User: The target is TsaE, a gammaproteobacterial tRNA threonylcarbamoyladenosine biosynthesis protein: MSKMTLQLCAESEVEMVCLGKRIAKALNYPIVITLAGDLGAGKTTLARGILNQLGHSGHVKSPTFSIVEIYEINSCRVAHFDMYRVKDPEELQFFGFHEYFDASDLILIEWPEQISTVEIGIDLEIKFMMVGNTRNLIFNSISESGDITLNKLI

The starting minibinder is: SRPMNVAAQLAFKAARILSALDDGDMERLRRLVEEFKALVVESFGGTSEEFERLYSAVKAALAGGDPEDIYEKFFALFVYSLAKARQ

The predicted pose of the binder on its target:
Amino acid sequence: MSKMTLQLCAESEVEMVCLGKRIAKALNYPIVITLAGDLGAGKTTLARGILNQLGHSGHVKSPTFSIVEIYEINSCRVAHFDMYRVKDPEELQFFGFHEYFDASDLILIEWPEQISTVEIGIDLEIKFMMVGNTRNLIFNSISESGDITLNKLI
Amino acid sequence: SRPMNVAAQLAFKAARILSALDDGDMERLRRLVEEFKALVVESFGGTSEEFERLYSAVKAALAGGDPEDIYEKFFALFVYSLAKARQ
């Protein structure tokens, strides 16, 4: 059972975007990444950095109301979820949750604790800790794909 | 580019519809709703009576312009269509 931990930090929005770009270059597809942290911790900023590196030039906001936002970039399908407003995880099947998982190359999940009772194949966890102006990112690999991704980041 | 079965194609189209609704882009929303029906027709060789009832409710909601009504009616259509695609 693979289990790797890596800690990185960002001292600014610019640094967080740069970390997102590093992550994007290291991805081993298909991959499911959770982004866990409080409001303002930098989850969406990191996601924007990832999407920017993949080739997305438009606006990136967390899909808090729509639950999912889909990007198709250079033959890469990305599903960006925000689970903040999910009250009953059993309802996810009616939103097409599994279809997005099965068809996407990259899945980013903000507020994954809202669906902790749902069995999903998470490959990499990123936990955000706010310490003053610093954002500490703790990476934990869950699968071989997560291990491969983290090895490229080290 | 993982291959998409019919259920996935409907789900991805639905995500774009909900995004257009959230943006208030009514022209894009109406176009995507029509494309949703076209995808159903292409995928199943036609539509059921229940599909047409739900689709008509969506068209009526679009004419009314109330985002919450549009969301409710489209979601019902999507849930129905997704369930049929999964069979």

Where do they meet?

Model: Binder helices 1 and 4 cover a helical patch including target Phe94, Phe95, Glu99 and Tyr100. Helix 1 and the N-terminal loop also reach target strands bearing Ile70, Glu72 and Arg77. All structures and outcomes here are computed predictions, so experiments might disagree.

User: What does Arg2Asp with Phe78Val do?

Model: Binder Arg2 touches target Pro30 and the Asp102 to Asp105 stretch, while binder Phe78 rests on target Phe95. The pair is predicted to be deleterious. Asp2 retains only a backbone hydrogen bond to target Arg77, and Val78 still meets Phe95. Either smaller side chain could be responsible.

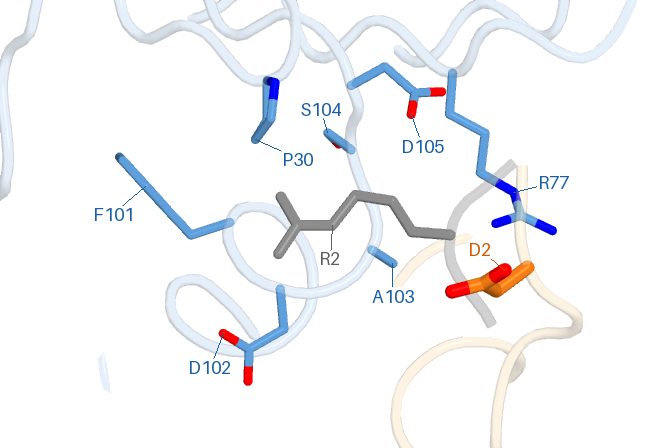
Arg2Asp near target Arg77 and Asp102 to Asp105, with the old side chain gray, the new orange and target residues blue. In every panel, a dashed line is a polar contact in that particular model; the description keeps to bonds found in a majority of the models.

User: And Ala11Ile?

Model: Binder Ala11 lies against target Glu99 and Tyr100. Predicted affinity decreases sharply. Isoleucine adds target Gly96, but binder alanines 7, 8 and 15 lose contacts, suggesting that its bulk pries the helix away.

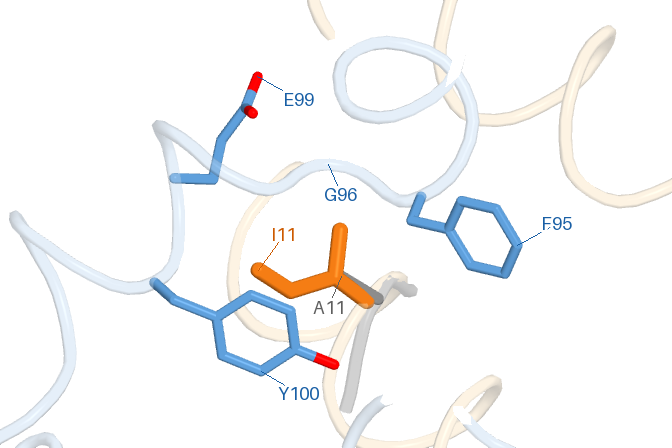
Ala11Ile with target Gly96, Glu99 and Tyr100.

User: What about Ala8Ser plus Ala15Leu?

Model: These alanines touch target Glu99 and Tyr100, respectively. The variant is predicted to be very damaging, and no reliable complex emerges. Leucine may crowd Tyr100, though the two effects cannot be separated.

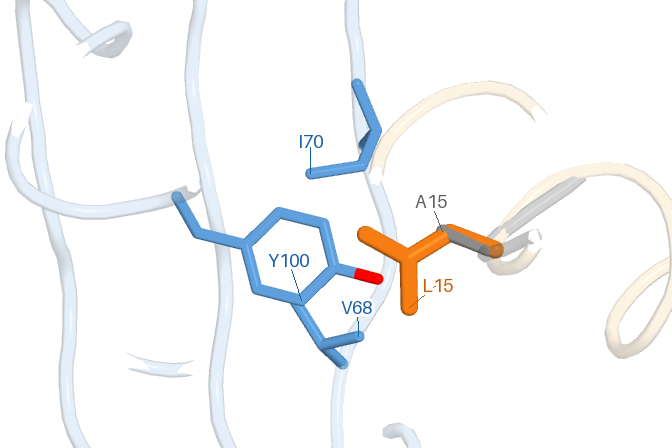
Ala15Leu overlaid on the earlier pose, with target Val68, Ile70 and Tyr100.

User: How does Leu82Lys fare?

Model: Binder Leu82, in helix 4, leans on target Glu99. The mutation is predicted to be strongly harmful. Lysine hydrogen-bonds to the backbone of target Gln93, while binder Arg86 loses that bond, so the two positive side chains may compete.

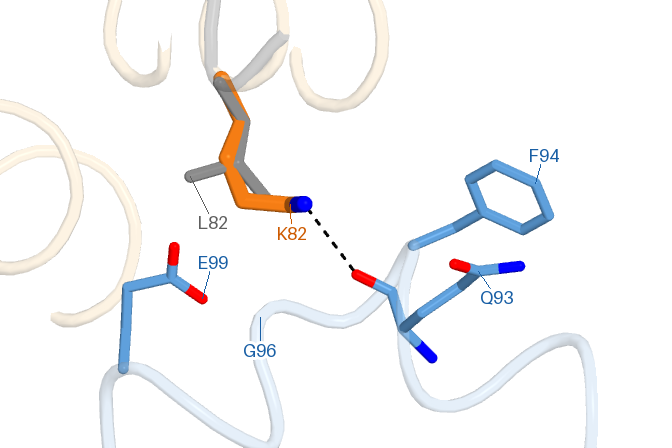
Leu82Lys with target Gln93, Gly96 and Glu99.

User: And Leu82Val with Arg86His?

Model: Both original residues meet target Glu99, the arginine through a salt bridge alongside its bond to Gln93. Predicted affinity decreases greatly. The binder's placement becomes uncertain, perhaps because the shorter side chains cannot reach those partners.

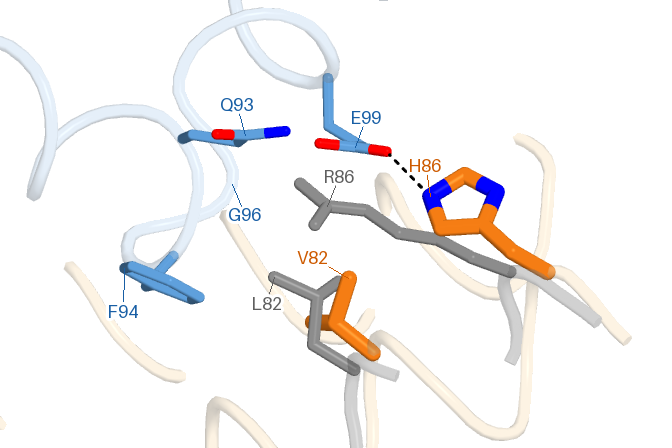
Leu82Val and Arg86His with target Gln93 and Glu99.

User: What happens with Ser1Glu?

Model: Binder Ser1 pairs backbone to backbone with target Ser75. The change is predicted to be neutral. Glutamate only grazes target Ser75 and Arg77, so this terminal contact probably contributes little.

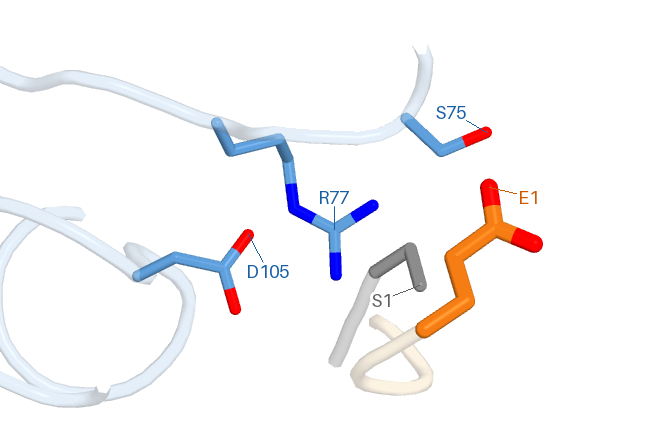
Ser1Glu with target Ser75, Arg77 and Asp105.

User: And Ala8Tyr?

Model: Binder Ala8, in helix 1, sits against target Glu99. Tyrosine is predicted to be highly deleterious. It still touches Glu99, but the binder's N-terminal loop loses hydrogen bonds to target Ser75 and Arg77, as though the ring displaces it.

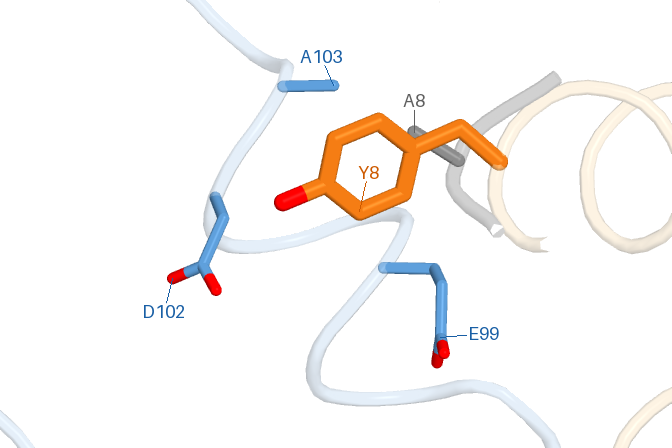
Ala8Tyr with target Glu99, Asp102 and Ala103.

User: What about Phe75Met?

Model: Binder Phe75, in helix 4, contacts target Phe94 and Phe95. Predicted affinity increases, and this variant replaces the start as the running best. Methionine keeps only Phe95. Binder Leu18, Leu21 and Asp22 gain contacts with target Ser66, Phe65 and Pro63, although Asp22 loses its salt bridge to target Lys61. A flexible hydrophobic chain may let the binder settle toward that loop.

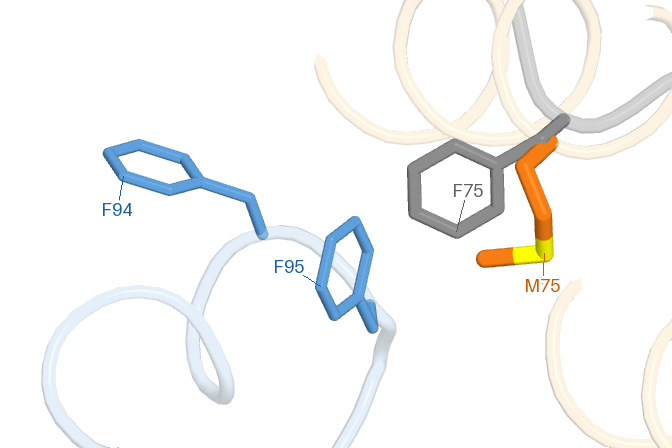
Phe75Met with target Phe94 and Phe95.

User: On that background, what does Ala7Gly do?

Model: Binder Ala7 touches target Glu99. Glycine is predicted to be tolerated, but is not carried forward. Packing on Glu99 fades at binder positions 7, 8 and 11, so those small contacts seem to matter little.

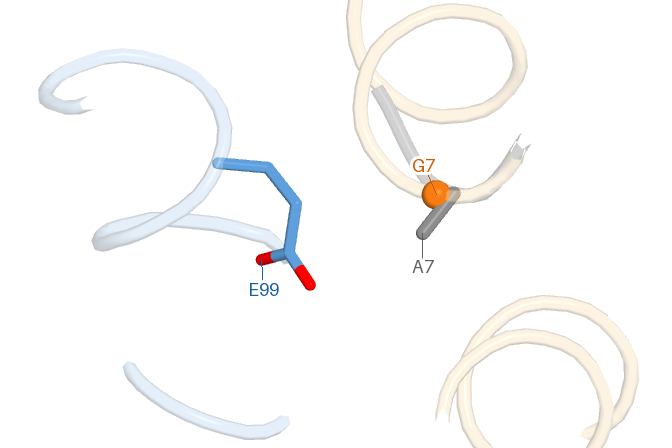
Ala7Gly with target Glu99.

User: How about Ala8Glu with Asp22Asn?

Model: Binder Ala8 meets target Glu99. Binder Asp22 now hydrogen-bonds to the target backbone from Thr64 to Ser66, but lies near negatively charged target Glu69. The pair is predicted to be beneficial, and both mutations join the running best. Glu8 adds target Ala103, despite approaching target Asp102, while Asn22 only brushes the loop. Added packing or relief of repulsion from Glu69 could explain the gain, but neither mutation is tested alone.

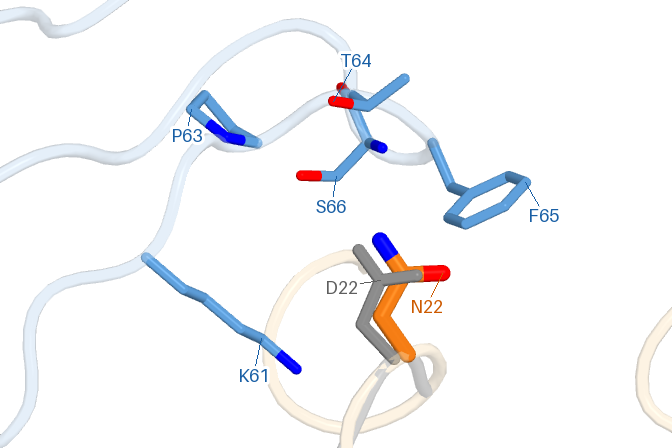
Asp22Asn with target Lys61 and Pro63 to Ser66.

User: And Arg16Tyr?

Model: Binder Arg16, in helix 1, forms a salt bridge with target Glu72. The mutation is predicted to be highly advantageous and enters the running best. Tyrosine hydrogen-bonds to Glu72 and lies against target Ile70, while binder Tyr71 gains target Phe65. A ring tipped with a hydroxyl probably suits this partly hydrophobic, partly polar strand.

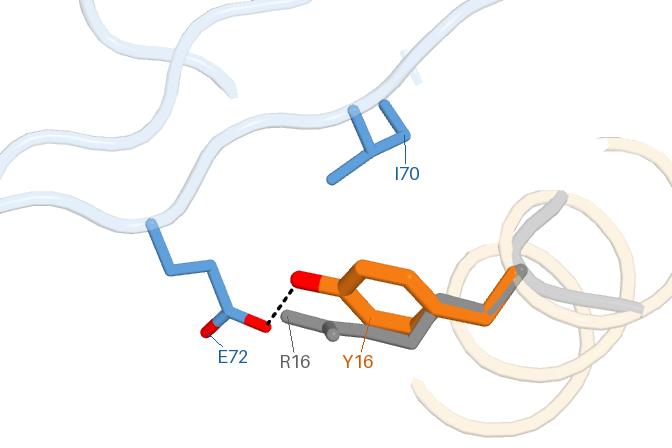
Arg16Tyr with target Ile70 and Glu72.

User: What does Arg86Glu do?

Model: Binder Arg86 bonds to target Glu99 and the Gln93 backbone. Predicted affinity decreases steeply. Both bonds vanish, and the new negative charge probably repels Glu99.

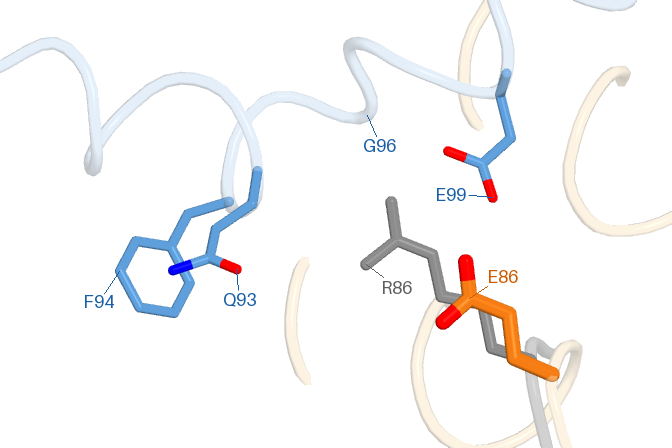
Arg86Glu with target Gln93 and Glu99.

User: And Ala14Ile?

Model: Binder Ala14, in helix 1, scarcely reaches target Tyr100. Isoleucine is predicted to be harmful. It touches Tyr100 just as lightly, so the contacts do not explain the result.

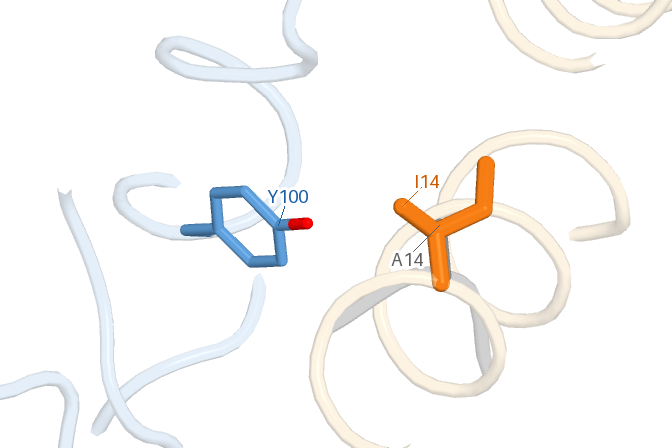
Ala14Ile with target Tyr100.

User: What about Ala11Arg with Leu82Lys?

Model: Both original residues touch target Glu99, and the alanine also meets target Tyr100. The combination is predicted to be severely damaging, with no dependable binding geometry. Crowding may outweigh any attraction to Glu99, although Leu82Lys alone already fares badly in the starting design.

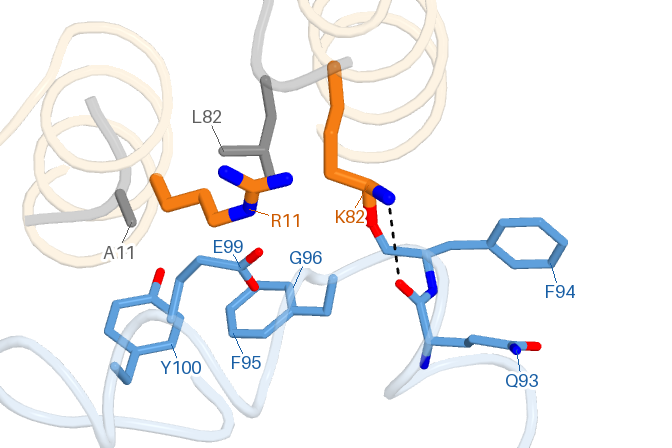
Ala11Arg and Leu82Lys with target Gln93, Glu99 and Tyr100.

User: And Ala15Val with Arg86Ala?

Model: Binder Ala15 nestles against target Ile70 and Tyr100, while binder Arg86 holds target Gln93 and Glu99. This variant is predicted to be strongly deleterious. Its contacts cannot be modelled confidently, and either valine's bulk or the missing arginine could be the cause.

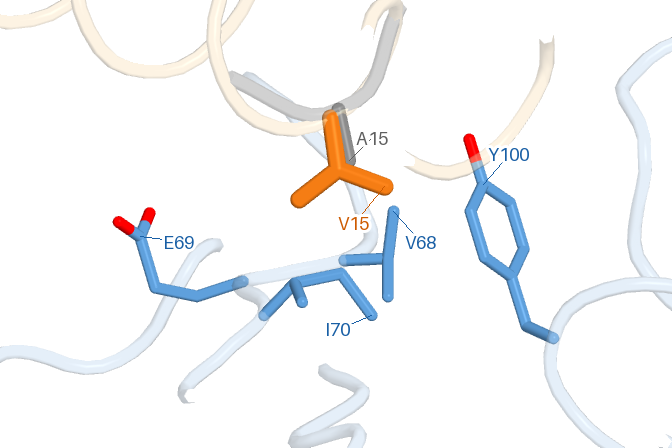
Ala15Val overlaid on the earlier pose, with target Ile70 and Tyr100.

User: Which design comes out best?

Model: The one carrying Ala8Glu, Arg16Tyr, Asp22Asn and Phe75Met, which has a confidently modelled interface and is predicted to bind far better than the start: SRPMNVAEQLAFKAAYILSALNDGDMERLRRLVEEFKALVVESFGGTSEEFERLYSAVKAALAGGDPEDIYEKFMALFVYSLAKARQ

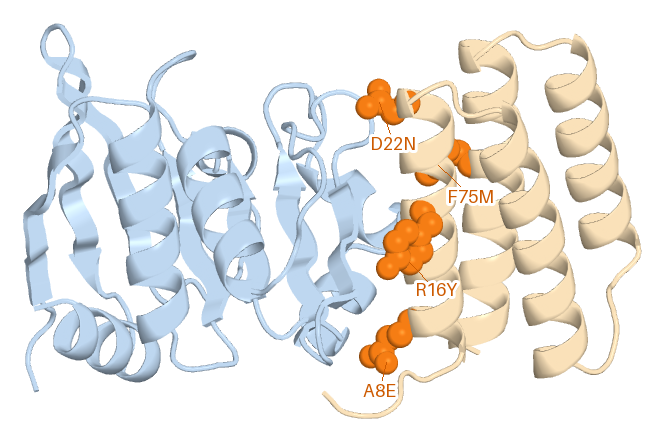
The final complex, with the target pale blue, the binder pale orange and changed side chains as orange spheres.

User: What does this target want from a binder?

Model: The predictions favor a close fit of helix 1 over target Tyr100 and Ile70, with alanine at binder position 11 and probably at 14 and 15. Binder Phe12 makes broad contacts there but is never varied. They also favor tyrosine at binder position 16 to span target Ile70 and Glu72, flexible methionine at 75 against target Phe95, and leucine at 82 with arginine at 86 around target Glu99. Binder Glu8 and Asn22 are favored as a pair, while positions 1 and 7 appear more forgiving.

The predictions argue against bulk at binder position 11, a large ring at 8, lysine at 82 and negative charge at 86.